The surface this antibody Fv covers on an ArsR-family transcriptional regulator from Alphaproteobacteria comprises an acidic helix end, the loop after it, a pair of strands, and a helix bearing valines and arginines.

Target: MTSVHATLQRPENTAPIFAALGDPWRLSIVERLGEDGPLPTSRLNGPGSGVTRQGITKHLRVLEQAGLVESFRVGRDRFWRLRVEQLVIARRYLDQVSAEWEDRLARLKSLVEG

Starting binder: VH: QVQLQESGPGLVKPSETLSLTCTVSGFSVSRGYWHWVRQAPGKGLEWLGVIIAEGATIYNTPFTSRLTISVDTSKNQFSLKLSSVTAADTAVYYCARYVYLSFQHWGQGTLVTVSS VL: EIVLTQSPDFQSVTPKEKVTITCRASQSIKYLLHWYQQKPDQSPKLLIKHAELLESGIPSRFSGSGSGTDFTLTINSLEAEDAATYYCQQNYSSLPTFGQGTKLEIK

A model of the two together, with the target as the first chain:
């Protein structure tokens, strides 16, 4: 059985992903693309209560630069889709940190109970 | 809860058009990814195509000339038409919904037999 | 097109034993592999998504692992109800593809 963390995730490789996700509007875009499928830019300009659709293109470019979304054309329309593998990378990094922390807590418990 | 149900004729003559409808409940067909997948008797699963927002479609390469997938938002349904069928198109046809790039919701499947 | 090759095609299994099914992709698909169970005359049911994430409501005896090109589905203590055909599926490319299936039967 192959280990689930055979490919370790380093902080310098994952920080751009977390930076891109560190905005409530970008999180919302990711959630919509995950649930609703590929959407044209115009459907991503949808109603944010009290917040304009201003800068949606900037948010999409930040997500694209982090590899979290990509675009393609259907006719004249540009559609955006989620690249979920970057989310999986981010999750695996957090799993690594959790596992290392649990090891440290087990060592500390052993020393204290000693 | 999202539920999908296929309906349509179980028997289609060669050279005619196979036509199926998937009725969606618990979710709006105007959102999400709506797929058709089929399974010939004794064979594996074969992806046919998807319809997404604004009615855009992506079809598996062998089917691009024969396949049409459409949506009817007023009835909360999406449909499949496969033209010029042969015995090779005999299969169980499934509709399915894609969430975070996996097929989380499947219809019960409907057998379509292509026979004279 | 990304081809998924499962092994074995068929396996006769004994309850309470550990069963391992593999899926090999023709190119790296990172973690974008999913596992489905299909019982006779039923639709497929999602078991595991993104190589290792167990779907809600699926027994913990099922687990998945792997990345890149080599993936494994494990049933840790087989139960009679696990007799079914198992499929892997990728969507790393825009054309989802399925493995050919692995049929498990109870001995």
């Amino acid at each position: 059985m192959t280990s689930v963390h055979a490919t370790l995730q380093r902080p310098e490789n994952t920080a751009p992903i977390f930076a891109a996700l560190g905005d409530p509007w970008r999180l919302s875009i990711v959630e919509r693309l995950g649930e609703d499928g590929p959407l044209p830019t115009s459907r991503l300009n949808g109603p944010g209560s009290g917040v304009t659709r201003q800068g949606i293109t900037k948010h999409l470019r930040v997500l694209e630069q982090a590899g979290l979304v990509e675009s393609f054309r259907v006719g004249r329309d540009r559609f955006w889709r989620l690249r979920v593998e970057q989310l999986v990378i981010a999750r695996r990094y957090l799993d690594q940190v959790s596992a290392e922390w649990e090891d440290r807590l087990a060592r500390l418990k052993s020393l204290v109970e000693g | 809860q999202v539920q999908l149900q296929e309906s349509g004729p179980g028997l289609v003559k060669p050279s005619e058009t196979l036509s199926l409808t998937c009725t969606v409940s618990g979710f709006s067909v105007s959102r999400g990814y709506w797929h058709w997948v089929r399974q010939a008797p004794g064979k594996g699963l074969e992806w046919l195509g998807v319809i997404i927002a604004e009615g855009a479609t992506i079809y598996n390469t062998p089917f691009t000339s024969r396949l049409t997938i459409s949506v009817d938002t007023s009835k909360n349904q999406f449909s499949l038409k496969l033209s010029s069928v042969t015995a090779a198109d005999t299969a169980v046809y499934y509709c399915a919904r894609y969430v975070y790039l996996s097929f989380q919701h499947w219809g019960q499947g409907t057998l379509v037999t292509v026979s004279s | 097109e990304i081809v998924l090759t499962q092994s074995p095609d068929f396996q006769s299994v004994t309850p309470k034993e550990k069963v391992t099914i593999t899926c090999r992709a023709s190119q790296s698909i990172k973690y974008l592999l999913h596992w489905y169970q299909q019982k006779p005359d039923q639709s497929p049911k999602l078991l595991i998504k993104h190589a290792e994430l167990l779907e809600s409501g699926i027994p913990s005896r099922f687990s998945g692992s792997g990345s890149g090109t080599d993936f494994t589905l494990t049933i840790n203590s087989l139960e009679a109800e696990d007799a079914a055909t198992y499929y892997c599926q990728q969507n790393y490319s825009s054309l989802p593809t399925f493995g050919q299936g692995t049929k498990l039967e109870i001995k």

HC and LC mark the binder's heavy and light chains, each numbered sequentially. Initially, HC R97, R31 and E54 form salt bridges with target E35, D36 and R43, respectively, while LC E52 pairs with target R91 and R92. Each step makes substitutions in the parent, the best design so far. All structures and outcomes are model predictions, so experiments might disagree.

## Step 1

Problem: In what direction, if any, would HC E54Y/R97Y move binding?

Solution: Sharply downward, the model predicts. Both tyrosines replace charged residues that pair with target R43 and E35. Losing those salt bridges is a plausible cause, but the variant has no reliable pose, and neither substitution is tested alone.

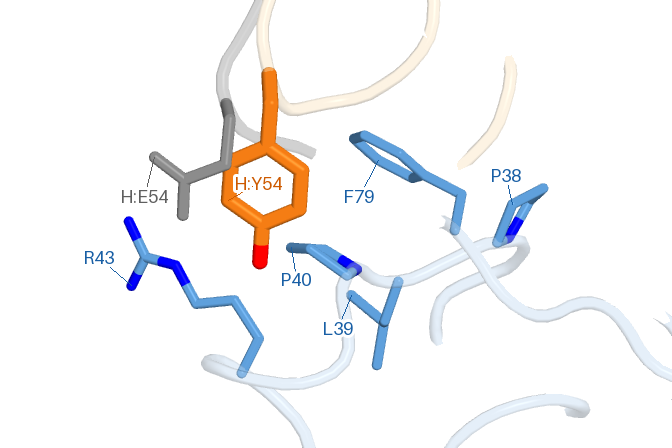
HC E54Y near target P40, R43 and F79, with the old side chain gray, the new orange and the target blue. In every panel, a dashed line is a polar contact in that particular model; a bond that most other predictions lack is treated as absent in the text.

## Step 2

Problem: Is HC Y33F/LC E52S favourable or unfavourable for binding?

Solution: Predicted to be very unfavourable. HC Y33, resting against target G37 and P38, loses its hydroxyl, while LC E52 loses the charge that pairs with target R91 and R92. The charge may matter more, but the variant's placement is uncertain.

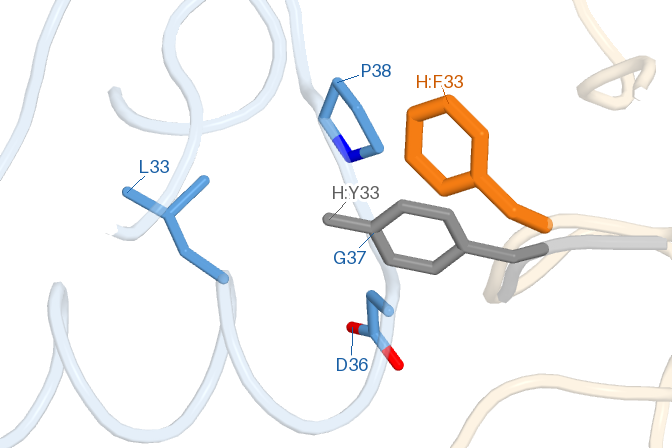
HC Y33F, overlaid on the parent's pose, near target D36, G37 and P38.

## Step 3

Problem: A colleague thinks LC S94L binds more poorly than the parent. Is that so?

Solution: No, predicted binding is far stronger. Serine only grazes target R81, whereas leucine packs against both R81 and F72, probably burying more nonpolar surface. HC I58 also reaches target V74, and the LC Y92 backbone bonds to target R81. This becomes the parent.

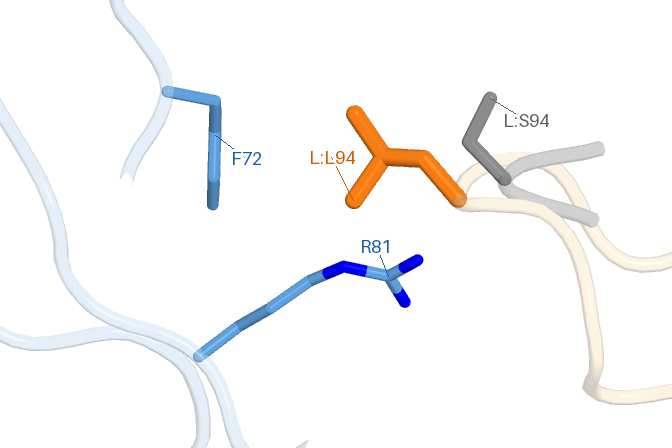
LC S94L beside target F72 and R81.

## Step 4

Problem: Which way does affinity move with HC I52D?

Solution: Steeply downward in the prediction, leaving no dependable pose. Isoleucine lies against target P38 and F79, a nonpolar patch that probably cannot compensate for stripping water from a carboxylate.

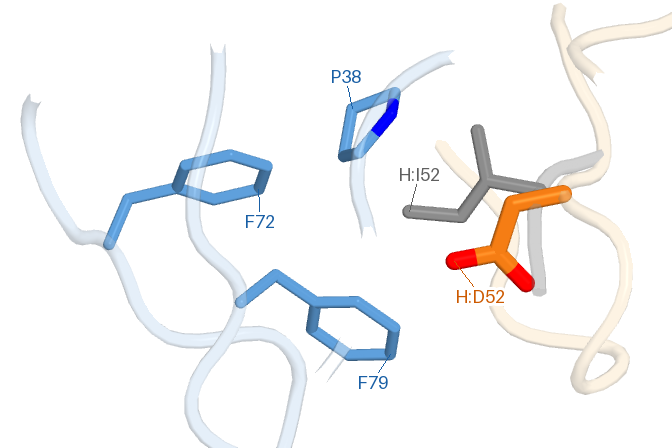
HC I52D, overlaid on the parent's pose, near target P38, F72 and F79.

## Step 5

Problem: Is HC E54F/LC L32R likely to harm binding?

Solution: Yes, severe harm is predicted. Phenylalanine cannot keep the salt bridge to target R43, and arginine replaces a leucine lying against target V84 and E85. Either could be responsible, and the variant cannot be placed with confidence.

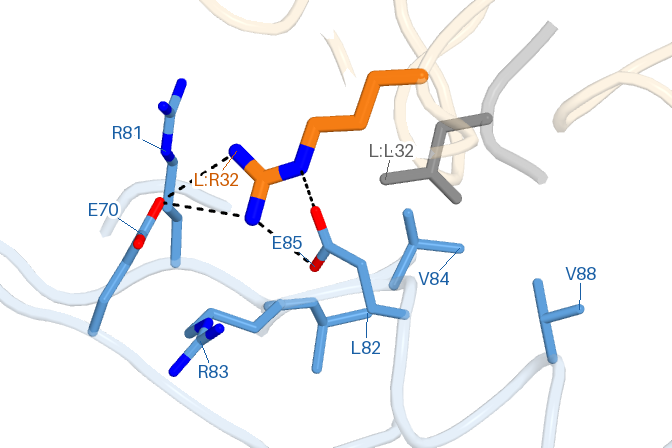
LC L32R near target R83, V84 and E85.

## Step 6

Problem: True or false: HC Y33S strengthens binding.

Solution: True, modelled binding improves. Tyrosine packs against target G37 and P38, which serine hardly reaches. Reduced contact does not explain the gain, though the ring may crowd this loop. The serine is carried forward.

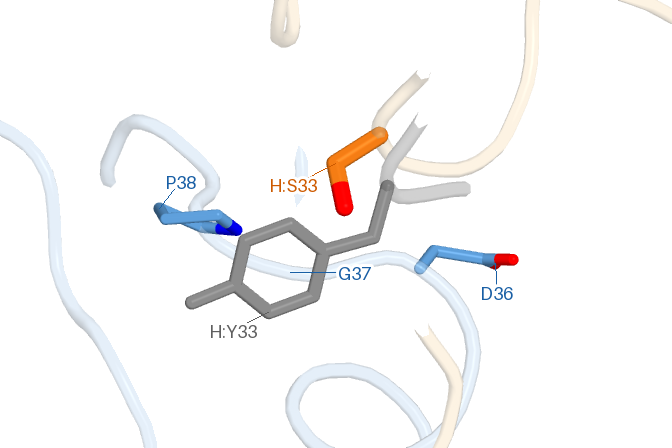
HC Y33S beside target D36, G37 and P38.

## Step 7

Problem: In what direction, if any, would LC S93D move binding?

Solution: Predicted binding stays put. Aspartate, like serine, merely brushes target R81, forming no salt bridge. New backbone hydrogen bonds elsewhere, to target R43 and R81, bring no clear benefit, and the parent stays.

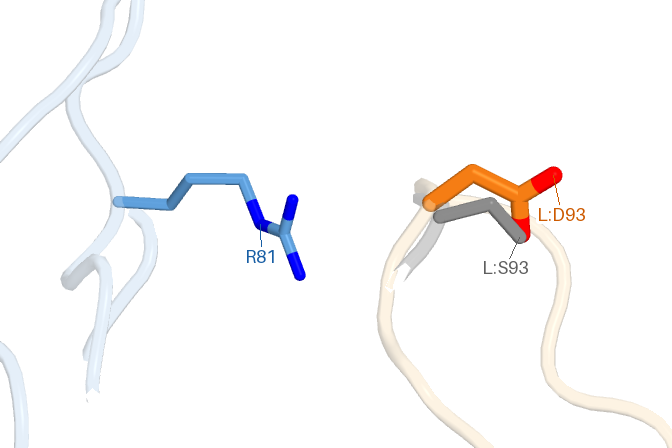
LC S93D near target R81.

## Step 8

Problem: Is HC V99L/LC Y92W favourable or unfavourable?

Solution: Neither; it looks neutral in the model. Leucine meets target E35 as valine does. Tryptophan adds packing against target E85 and keeps the bonds to target R81 and R83, which come from the backbone. Neither substitution is kept.

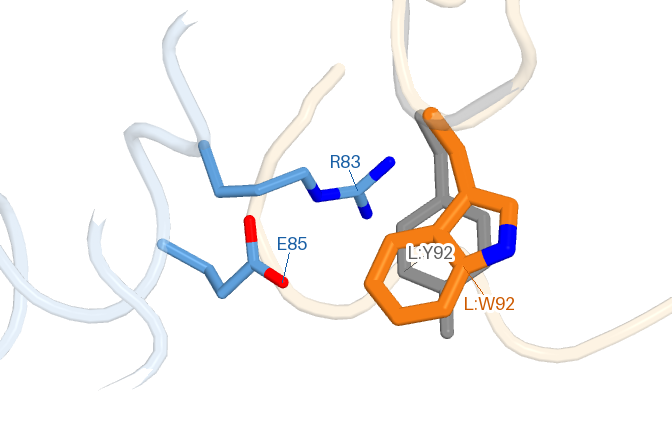
LC Y92W beside target R83 and E85.

## Step 9

Problem: My colleague expects LC H50M to bind more poorly than the parent. Do you agree?

Solution: No, computed binding is comparable. Methionine covers target V84 and V88 as histidine does, suggesting that either shape fits, although LC L32 loses contact with target E85.

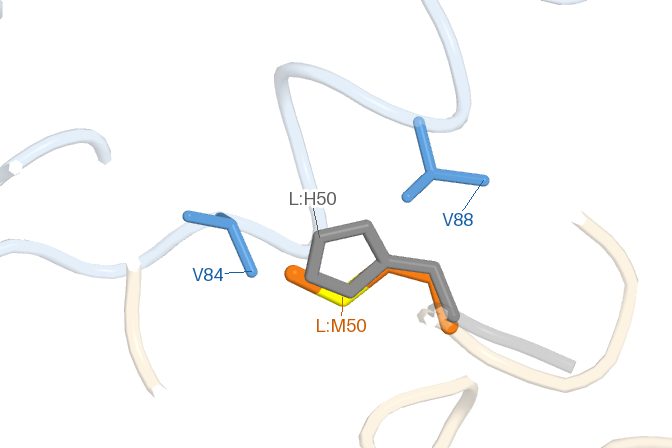
LC H50M beside target V84 and V88.

## Step 10

Problem: Which way does affinity move with HC Y98E/LC L32N?

Solution: Upward, by prediction. HC Y98 has no stable contact, and glutamate only skims target E35. Asparagine gives up most of leucine's packing against target V84 and E85. The benefit may be indirect: HC G32 and S33 gain backbone hydrogen bonds with target D36, and HC L101 reaches target L82. Both substitutions join the parent, their separate effects unknown.

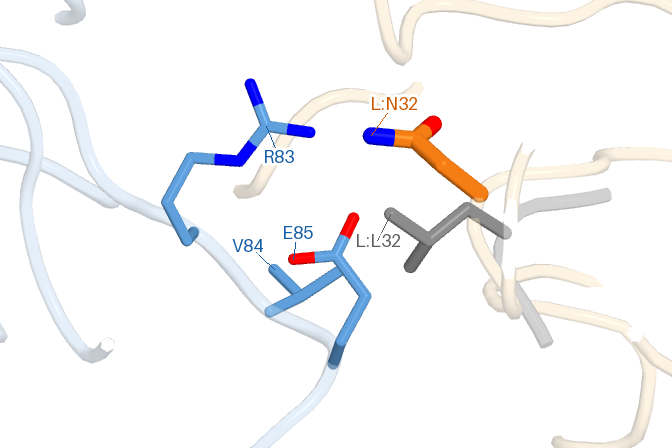
LC L32N near target R83, V84 and E85.

## Step 11

Problem: Is LC I29H likely to be harmful?

Solution: No, it is expected to be neutral. Both side chains scarcely reach target E85. Elsewhere, LC N32 gains packing against target V84 while HC S33 loses its bond to target D36, perhaps an even trade.

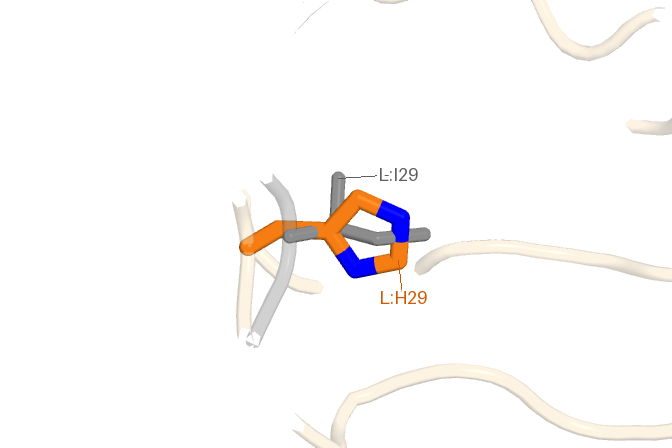
LC I29H, with no target residue close enough to draw.

## Step 12

Problem: True or false: HC L101E strengthens binding.

Solution: False; predicted binding is essentially unchanged. Leucine packs against target L82 and V84. Glutamate keeps the V84 contact, bonds to its backbone and forms salt bridges with target R81 and R83. Repulsion from target E85, and lost bonds from LC N91 and S93 to target R81, may cancel these gains.

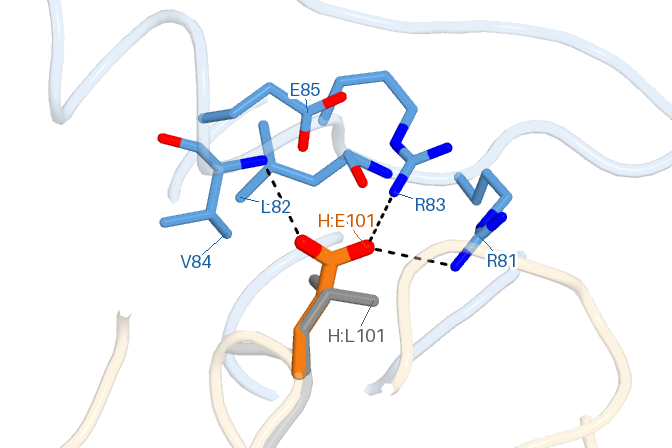
HC L101E beside target R81 through E85.

## Step 13

Problem: In what direction, if any, would LC N91Q move binding?

Solution: In neither direction, according to the model. Glutamine keeps the backbone bond to target R81 but loses the side-chain one. Other contacts shift both ways, including a new bond from LC N32 to target E85 that may compensate.

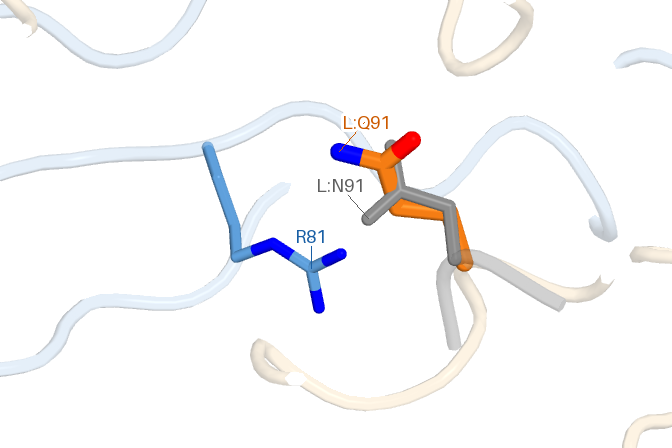
LC N91Q beside target R81.

## Step 14

Problem: Is LC I29R favourable or unfavourable?

Solution: Neither; the prediction is neutral. Arginine could in principle pair with target E85, but like isoleucine it stays at the fringe. HC L101 loses contact with target L82 at no evident cost.

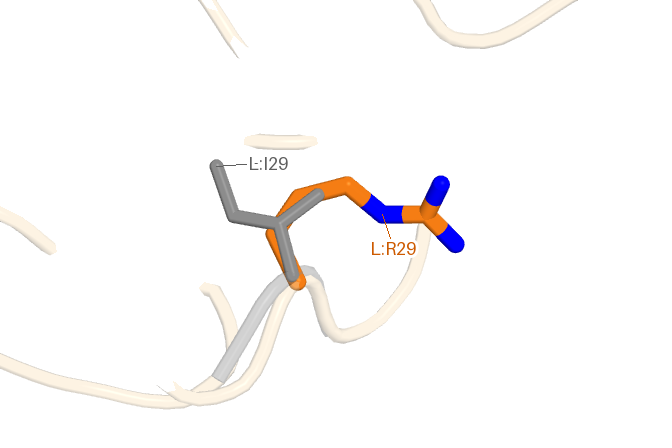
LC I29R, with no target residue near enough to show.

## Step 15

Problem: Does HC S33A/LC N91D bind more poorly than the parent, as a colleague suspects?

Solution: No, modelled binding is similar. Aspartate loses asparagine's side-chain bond to target R81, but the backbone bonds to target D36 and R81 survive, which may explain the tolerance.

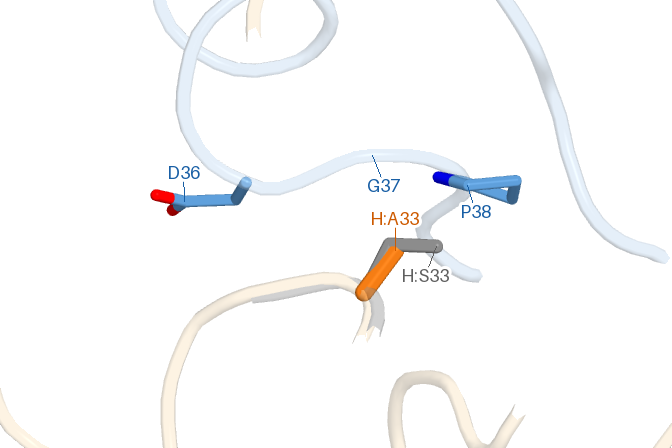
HC S33A beside target D36, G37 and P38.

## Step 16

Problem: Which way does affinity move with LC L94F?

Solution: Nowhere; computed affinity holds steady. Phenylalanine lies against target F72 and R81 just as leucine does, so leucine seems large enough for this patch and is retained.

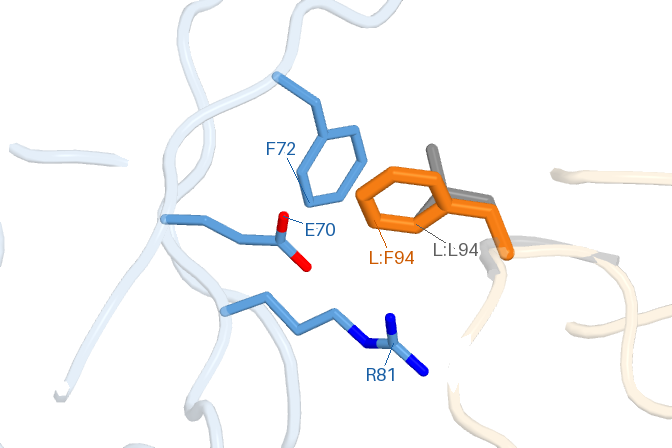
LC L94F near target E70, F72 and R81.

## Step 17

Problem: Is HC G32Y likely to harm binding?

Solution: No, it is predicted to be neutral. Tyrosine only grazes the target, both HC 32 and S33 lose their backbone bonds with target D36, and HC R97 shifts its salt bridge from target E35 to D36. These contacts do not explain why the losses are tolerated.

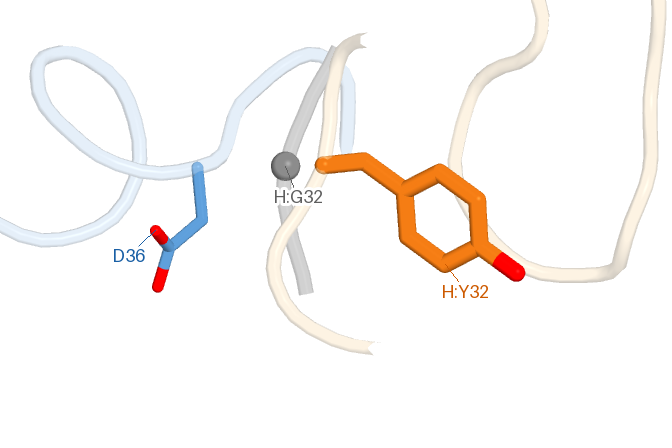
HC G32Y near target D36.

## What this target wants

The best design carries HC Y33S/Y98E and LC L32N/S94L. It has a confidently modelled interface and is predicted to bind far better than the start.

Final binder: VH: QVQLQESGPGLVKPSETLSLTCTVSGFSVSRGSWHWVRQAPGKGLEWLGVIIAEGATIYNTPFTSRLTISVDTSKNQFSLKLSSVTAADTAVYYCAREVYLSFQHWGQGTLVTVSS VL: EIVLTQSPDFQSVTPKEKVTITCRASQSIKYNLHWYQQKPDQSPKLLIKHAELLESGIPSRFSGSGSGTDFTLTINSLEAEDAATYYCQQNYSLLPTFGQGTKLEIK

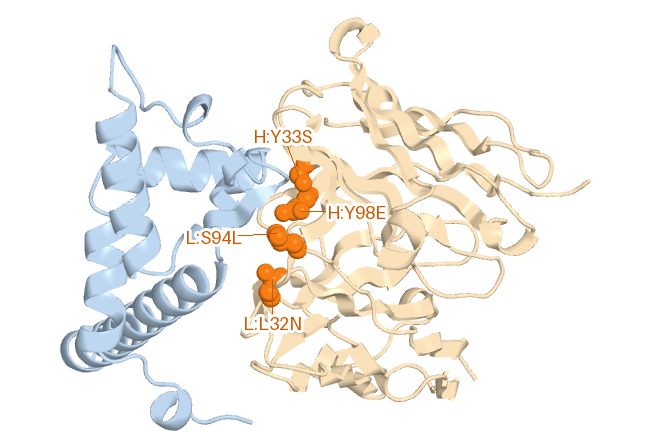
The final complex, with the target pale blue, the binder pale orange and side chains differing from the start as orange spheres.

The predictions favour nonpolar side chains over the target's strands: leucine or phenylalanine at LC 94 against target F72 and R81, and isoleucine at HC 52 against target P38, F72 and F79. Beside target D36, they favour a small serine or alanine at HC 33, bonding through its backbone. HC E98 and LC N32 are favoured as a pair, despite little direct contact.

They also favour keeping HC E54 opposite target R43, HC R97 opposite target E35, and LC E52 opposite target R91 and R92. Every variant replacing one of these fares far worse, though each carries two substitutions.

The changes to avoid are removing those charges and putting aspartate on the nonpolar patch at HC 52. Extra charge at LC 29, LC 93 or HC 101 offers no predicted advantage, even where new salt bridges form.